Reading the mutations in a minibinder against an oomycete polyprotein

The binder covers a mostly helical surface of an Oomycota polyprotein, where two phenylalanines and several small aliphatic side chains lie among charged residues. Structures and binding changes alike are computed rather than measured, and reflect how a prediction model judges each variant's interface.

The target, possibly a single domain of the polyprotein: MSPTTPDAGDILREDNYFVWEFNARVRLAKKRLIEHLDAMKAPEEGDASASTWKVNDMNAFAIVSTMISTNLQSMVRTAKTTAEAWDILKTFFLRQSMHNRVQL

The starting 94-residue minibinder: SKESEAVLERFEKRLKEIVDAAIKLAEESDDEDDDEIIDKVLRERLAFIISEFIFAADQFPPDEKKEMKRAFRKKLQKELAKVEREAEKKKALQ

In silico complex, binder last:
């Protein structure tokens, strides 16, 4: 680890979402938690795997939360799942990118 | 045009940023399994960037589109070569 390049995408800020998303996906993938970013992967309530999923989701949410700067933490305060938090961030930050892509 | 150059520059910056981030994470990794995970996520994100670029470039006249795609492919090849060089350097130090 180099002390001269501490955090280009390690902590989400207003200007680094694109790189931050990559870093977050890698960190979750290393823990086998990347599937928690997709709400469609969650098991039905009452399924045998639902309680394990919920514990793993708490871990995934903690990881994502540690990667968000203090001034942006409130954006995900209402999220009850990792996928919900992820969608909030994606929707907020990628609106500018979707606007640019559609217009050009 | 200025518009096509701005789009190309934006996507070239995205390529560089993602590749640099992957290299940084690989340098921090001691585990070959982690290296495979980083590579997989990198390749998935690059495919997404390529798809978005093609969509954006298709909005321009044929002459500009062709030049944009040529320049983007050259930058992509340069960035992928950088990934390979850094991976080989890491293996040589072991």
């Amino acid at each position: 680890m180099s002390p001269t390049t501490p955090d280009a995408g390690d902590i989400l800020r207003e200007d680094n979402y694109f790189v931050w998303e990559f870093n977050a996906r890698v960190r979750l993938a290393k823990k086998r938690l990347i599937e928690h970013l997709d709400a469609m992967k969650a098991p039905e309530e009452g399924d045998a795997s639902a309680s394990t999923w919920k514990v793993n989701d708490m871990n995934a949410f903690a990881i994502v939360s540690t990667m968000i700067s203090t001034n942006l933490q409130s954006m995900v305060r209402t999220a009850k799942t990792t996928a919900e938090a992820w969608d909030i961030l994606k929707t907020f930050f990628l609106r500018q990118s979707m606007h640019n892509r559609v217009q050009l | 045009s200025k518009e096509s150059e701005a789009v190309l520059e934006r996507f070239e910056k995205r390529l560089k940023e993602i590749v640099d981030a992957a290299i940084k994470l690989a340098e921090e990794s001691d585990d070959e399994d982690d290296d495979e995970i980083i590579d997989k996520v990198l390749r998935e994100r690059l495919a997404f960037i390529i798809s978005e670029f093609i969509f954006a470039a298709d909005q321009f006249p044929p002459d500009e589109k062709k030049e944009m795609k040529r320049a983007f492919r050259k930058k992509l090849q340069k960035e992928l070569a950088k990934v390979e060089r850094e991976a080989e350097k890491k293996k040589a130090l072991q």

At the start, binder helix 1 places Ile18, Ala21 and Ala22 against target Phe22, and helix 2 meets the same ring with Val41, Leu42 and Arg45. Each variant is made from the best design so far, the incumbent, and compared with it. All mutations are in the binder.

Variant 1, p.Lys24Asn/p.Ile37Met, is less likely to bind, by the model. In the incumbent, binder Lys24 forms a salt bridge with target Asp10, and binder Ile37 rests on target Ala29 and Lys30. Losing the charge or the branched shape could matter, but the variant has no reliable pose to inspect.

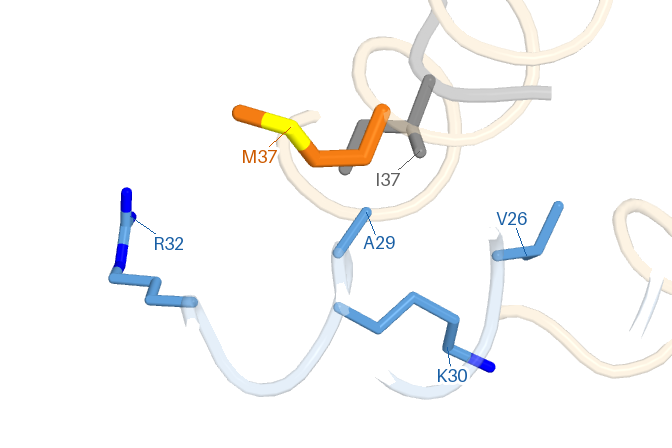
The p.Ile37Met site near target Ala29 and Lys30, with the old side chain gray, the new one orange and target residues blue. In every panel, a dashed line is a polar contact in that particular model; the text follows the consensus of the predictions, so the two can differ.

Variant 2, p.Ala22Arg/p.Val41Ala, gives a predicted loss. Both original residues touch target Phe22, and the valine also reaches target Val26. Arginine may crowd the ring while alanine leaves a gap, although the model cannot place this variant with confidence.

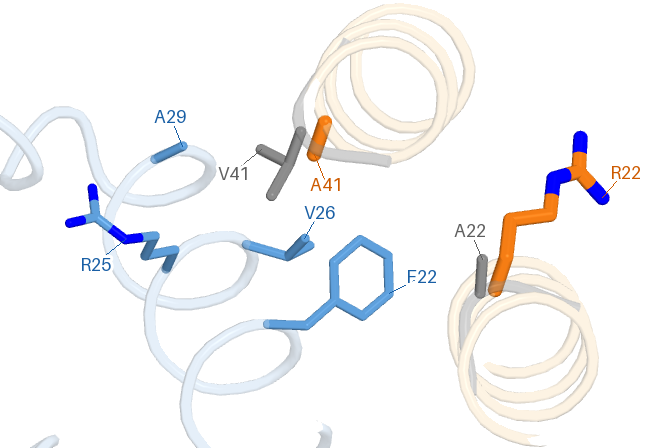
The p.Ala22Arg/p.Val41Ala sites with target Phe22, Arg25, Val26 and Ala29.

With variant 3, p.Ile18Thr, the modelled interaction gets weaker. The helix 1 isoleucine lies against target Phe18 and Phe22. The new pose is uncertain, but this mutation stands alone, so a smaller, more polar side chain seems a poor match for those aromatic rings.

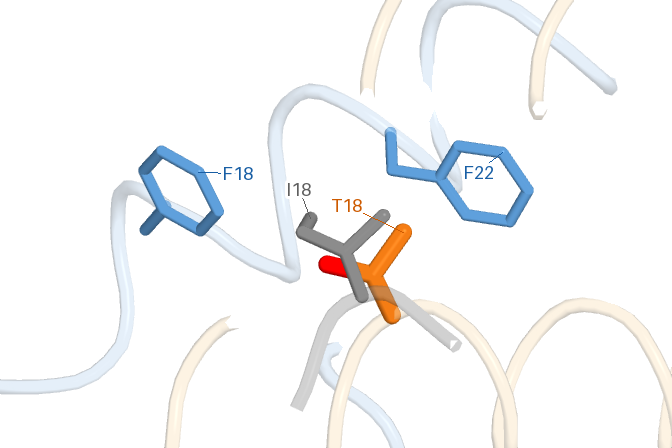
The p.Ile18Thr site beside target Phe18 and Phe22.

Variant 4, p.Gln59Lys, leaves computed binding about the same. The helix 2 glutamine touches target Leu104, whereas the lysine sits near the similarly charged target Arg101. Neither the lost contact nor the possible repulsion appears to count for much.

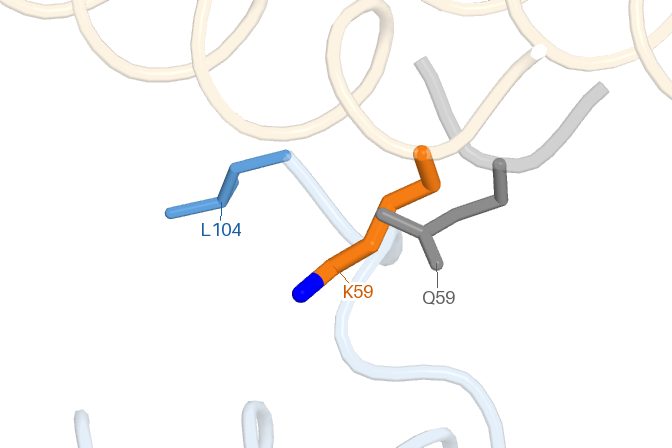
The p.Gln59Lys site with target Leu104.

Variant 5, p.Ala56Leu, also makes little predicted difference. Neither side chain keeps a steady contact with the target from this helix 2 position, so the added hydrophobic surface probably goes unused.

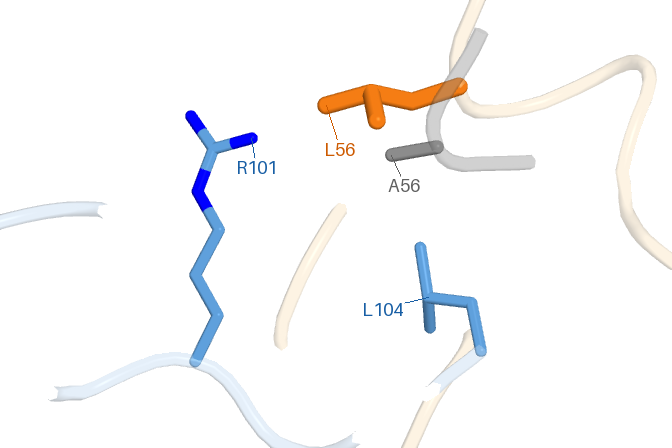
The p.Ala56Leu site with target Arg101 and Leu104.

For variant 6, p.Ile38Leu, the modelled interaction is essentially unchanged. This helix 2 side chain trades target Lys30 for Val26. Binder Leu25 also gains target Asn23, and binder Arg45 hydrogen bonds to the backbone of target Phe18. The rearrangement brings no net benefit, and the starting design remains the incumbent.

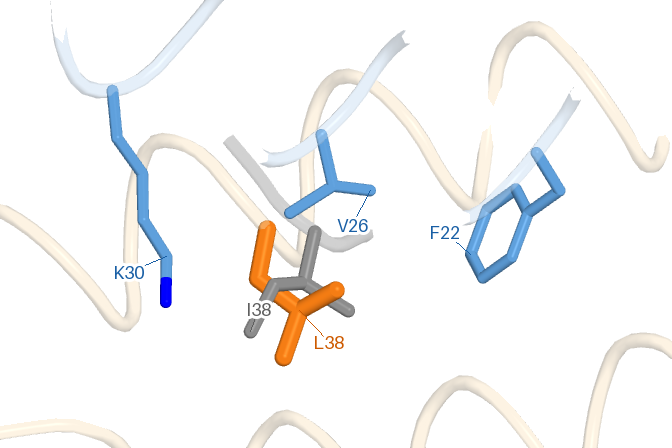
The p.Ile38Leu site near target Phe22, Val26 and Lys30.

In variant 7, p.Ile37Lys/p.Ile49Leu/p.Phe55Leu, computed binding goes down. Of these helix 2 residues, Ile37 originally meets target Ala29 and Lys30, Ile49 meets target Phe18, and Phe55 has no steady partner. A lysine facing target Lys30 could be repelled, but with three changes and no dependable pose, that is only a guess.

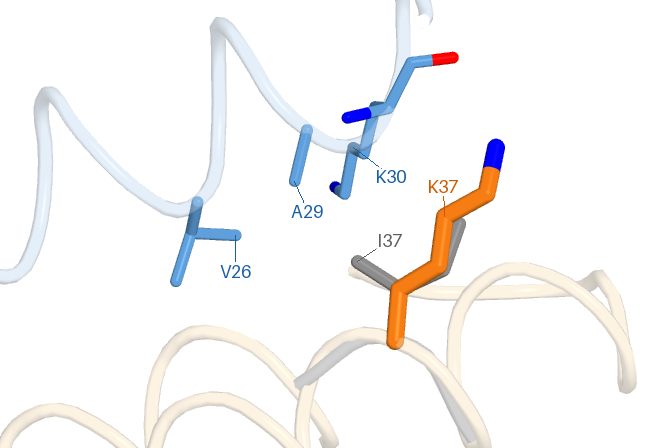
The p.Ile37Lys site, overlaid on the earlier design's pose, with target Val26, Ala29 and Lys30.

Variant 8, p.Arg10Asn/p.Leu42Trp/p.Phe55Asp, comes out as a predicted loss. Binder Arg10 only grazes target Asn100, binder Phe55 lacks a lasting contact, and binder Leu42 presses on target Phe22. Tryptophan may be too bulky for the leucine's place, though the model offers no trustworthy arrangement to confirm it.

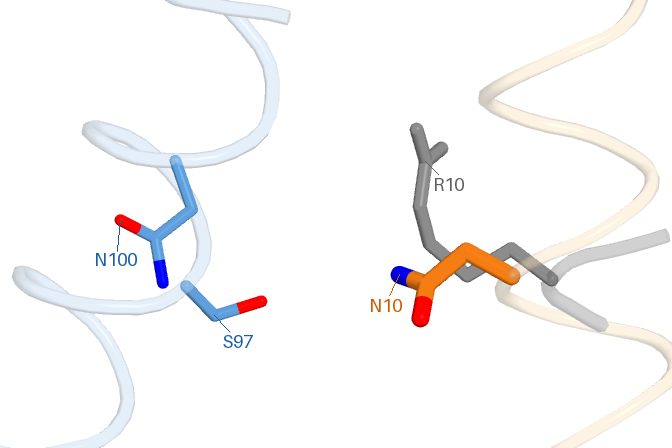
The p.Arg10Asn site with target Ser97 and Asn100.

Variant 9, p.Ala6Arg/p.Lys16Gly/p.Leu80Gln, is more likely to bind, by the model, and becomes the incumbent. None of the original residues, two in helix 1 and one in helix 3, holds a target contact. Afterwards, binder Arg6 merely brushes target Leu104. The contacts do not explain this result.

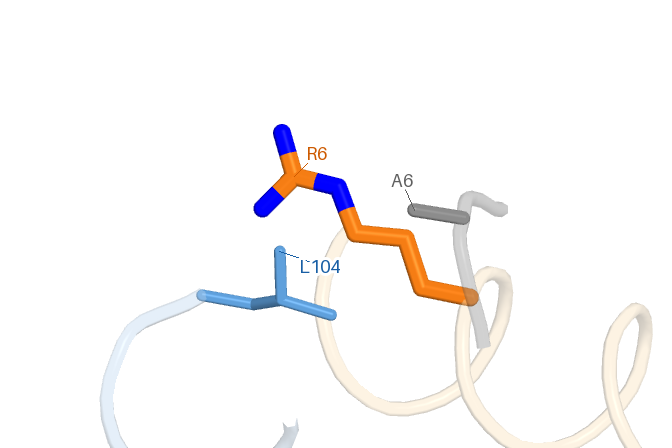
The p.Ala6Arg site with target Leu104.

Variant 10, p.Glu9Leu/p.Arg10Leu/p.Lys24Arg, brings a predicted gain, and all three helix 1 mutations carry forward. Binder Lys24, which by now lies against target Ala8, becomes an arginine that forms a salt bridge with target Asp10. Neither leucine has a steady partner, but binder Arg10 no longer grazes target Arg101. Better charge pairing is plausible, though no single mutation can take the credit.

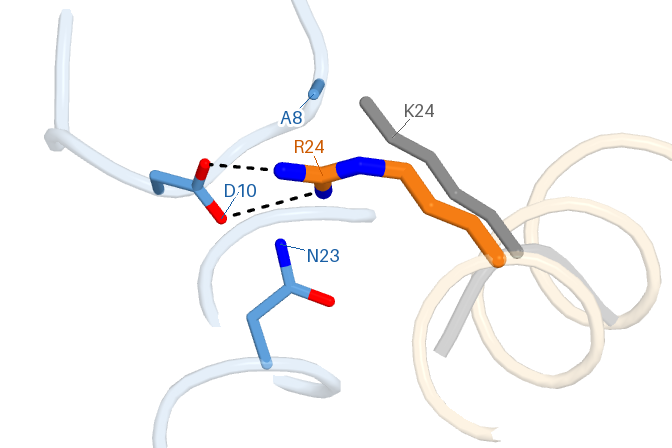
The p.Lys24Arg site with target Ala8, Asp10 and Asn23.

With variant 11, p.Leu10Lys/p.Leu25Tyr, computed binding drops sharply. Binder Leu25 had covered target Phe22 and Val26, while binder Leu10 had no regular contact. Tyrosine's shape or hydroxyl may fit badly, or the restored positive charge at binder position 10 may hurt. The pose is too uncertain to tell.

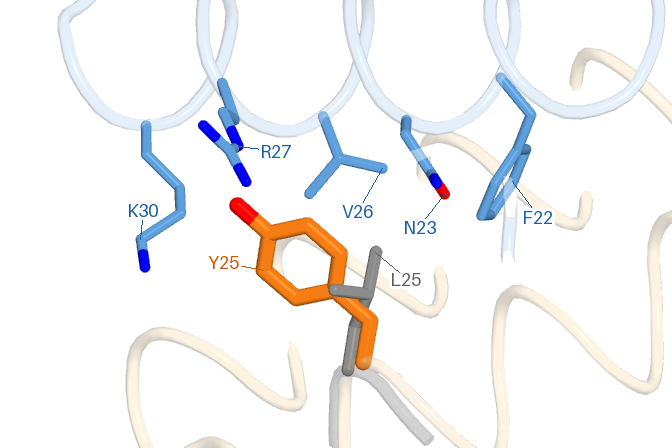
The p.Leu25Tyr site among target Phe22, Asn23, Val26, Arg27 and Lys30.

Variant 12, p.Glu17Asp/p.Leu25Trp, strengthens the modelled interaction and takes over as incumbent. Where the leucine touched target Phe22 and Val26, tryptophan spreads across target Val26, Arg27 and Lys30 and hydrogen bonds to target Asn23. The shorter binder Asp17 keeps only a trace of the glutamate's contact with target Val19. The indole, a broad ring with a hydrogen bond donor, offers a plausible explanation, but the two mutations are not separated.

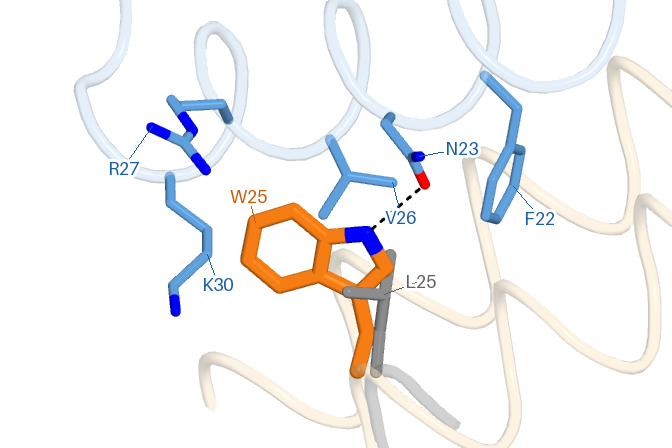
The p.Leu25Trp site among target Phe22, Asn23, Val26, Arg27 and Lys30.

Variant 13, p.Leu10His/p.Trp25Thr/p.Arg45Met, is about as likely to bind as the incumbent, by the model, and is not kept. Threonine loses the tryptophan's hydrogen bond and hardly reaches the target. Histidine gains target Phe18 and Met98, plus a hydrogen bond to target Ser97. Methionine gives up the arginine's salt bridge to target Glu21 and lies along target Glu21, Phe22 and Arg25. The pose shifts, taking binder Ile18 and Leu42 off target Phe22, so gains and losses may cancel.

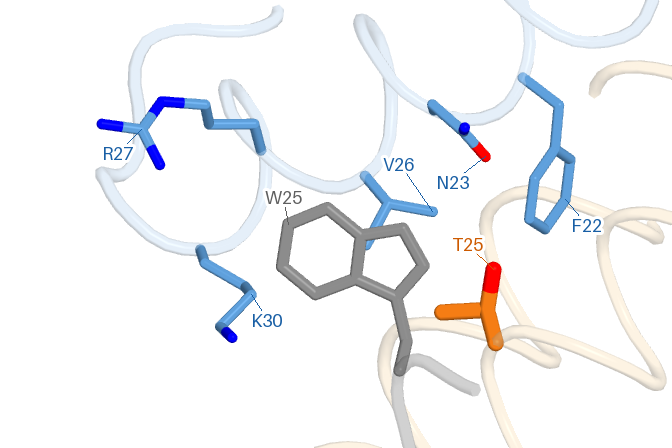
The p.Trp25Thr site near target Phe22, Asn23 and Val26.

For variant 14, p.Ile18Val/p.Ala22Met/p.Ile37Met, computed binding falls. Binder Val18 and Met22 still touch target Phe22, the valine adds target Val19, and binder Met37 retains target Ala29 and Lys30. The contacts give no clear cause, although reaching the same partners need not mean fitting them equally well.

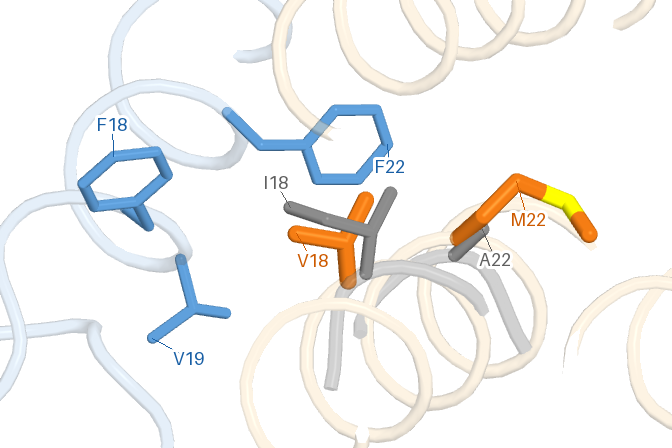
The p.Ile18Val/p.Ala22Met sites with target Phe18, Val19 and Phe22.

Variant 15, p.Ala22Ser/p.Asp34Tyr, produces a large predicted loss. In the incumbent, binder Asp34 on helix 2 forms a salt bridge with target Lys30, which tyrosine can only lean against. Serine keeps the alanine's contact with target Phe22 but brings a hydroxyl to a nonpolar spot. Either change could be costly.

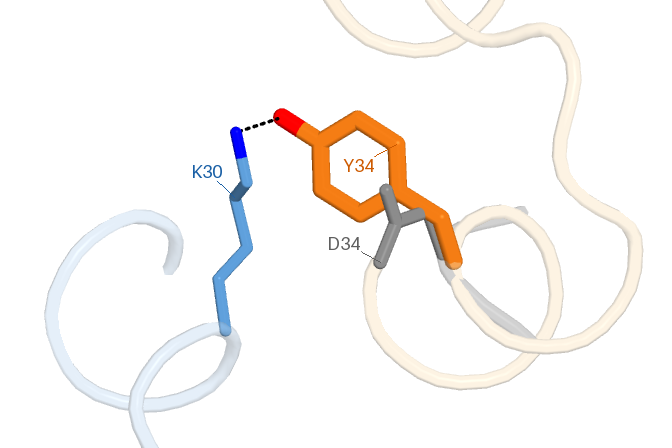
The p.Asp34Tyr site with target Lys30.

With variant 16, p.Ile18Thr/p.Trp25Leu, the modelled interaction weakens. Threonine still meets target Phe22, while leucine keeps target Val26 but loses target Arg27, Lys30 and the hydrogen bond to Asn23. Since p.Ile18Thr is already unfavorable alone in variant 3, this does not isolate the tryptophan's value.

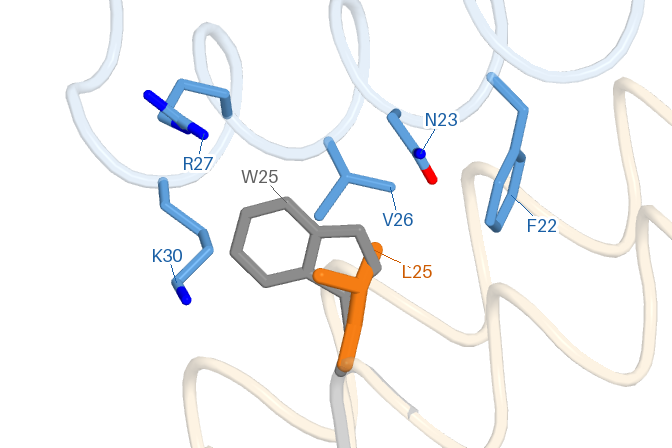
The p.Trp25Leu site near target Asn23, Val26, Arg27 and Lys30.

Variant 17, p.Arg45Leu, raises computed binding and becomes the incumbent. The helix 2 arginine pairs with target Glu21 and touches target Phe22, but also sits close to the positive target Arg25. Leucine nestles against all three, suggesting that nonpolar packing without repulsion is worth more here than the salt bridge. As the pose shifts, binder Arg14 takes over the pairing with target Glu21, and binder Leu10 and Phe11 reach target Ser97 and Met98, respectively. Binder Trp25 lets go of target Lys30.

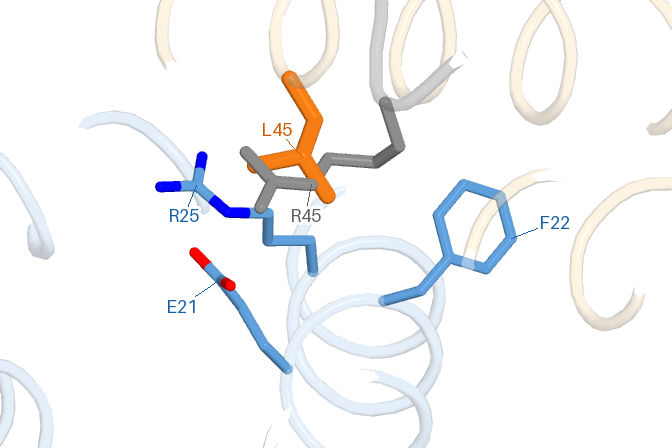
The p.Arg45Leu site with target Glu21, Phe22 and Arg25.

Variant 18, p.Lys13Ile/p.Ile37Ala/p.Leu45Tyr, yields no appreciable predicted change and is not adopted. Binder position 13 loses target Phe18 and Leu104, while binder Ala37 still reaches target Ala29 and Lys30. Tyrosine keeps the leucine's partners, adds target Phe18 and Met98, and hydrogen bonds to target Glu21 and the Phe22 backbone. However, the pose moves again, undoing the contacts just gained by binder Leu10, Phe11 and Arg14, which may offset the additions.

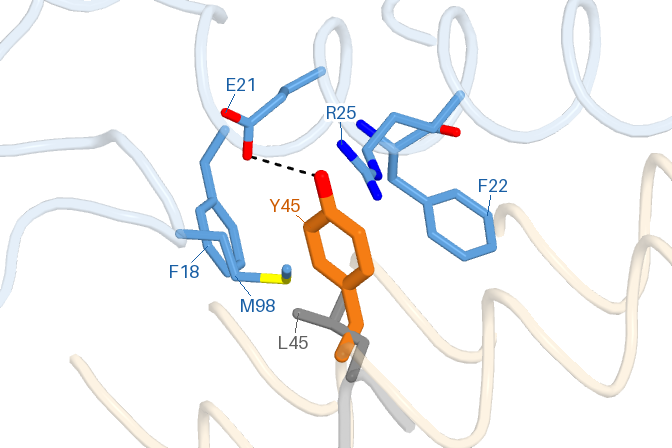
The p.Leu45Tyr site, with the old binder overlaid on the new pose, among target Phe18, Glu21, Phe22, Arg25 and Met98.

The best design overall is variant 17, which has a confidently predicted interface and is far more likely to bind than the start, by the model. It carries p.Ala6Arg/p.Glu9Leu/p.Arg10Leu/p.Lys16Gly/p.Glu17Asp/p.Lys24Arg/p.Leu25Trp/p.Arg45Leu/p.Leu80Gln.

Its sequence: SKESERVLLLFEKRLGDIVDAAIRWAEESDDEDDDEIIDKVLRELLAFIISEFIFAADQFPPDEKKEMKRAFRKKLQKEQAKVEREAEKKKALQ

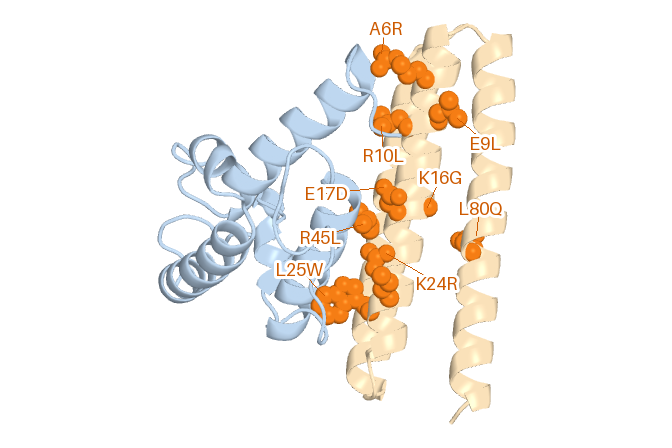
The whole final complex, with the target pale blue, the binder pale orange and side chains that differ from the start as orange spheres.

The predictions favor a nonpolar cradle around target Phe22, built from binder Ile18, Ala21, Ala22, Trp25, Val41, Leu42 and Leu45. The cleanest evidence comes from single mutations: isoleucine does better than threonine at binder position 18, and leucine better than arginine at 45, beside target Arg25. Methionine and tyrosine at 45 appear only in combinations that break even.

Around that core, the evidence comes from combined mutations and is less direct. The favored binder has tryptophan at 25, hydrogen bonded to target Asn23, and leucine at 10, against target Phe18 and Ser97. Its charges complement the target's, with binder Arg14, Asp34 and Glu52 pairing with target Glu21, Lys30 and Lys90, respectively.

On the binder, the predictions argue against threonine at 18 and a positive charge at 45. They also suggest caution about replacing Ala22, since every variant that does so fares worse, and about resizing Val41 or Leu42, combining Lys10 with Tyr25, or removing the acid at 34.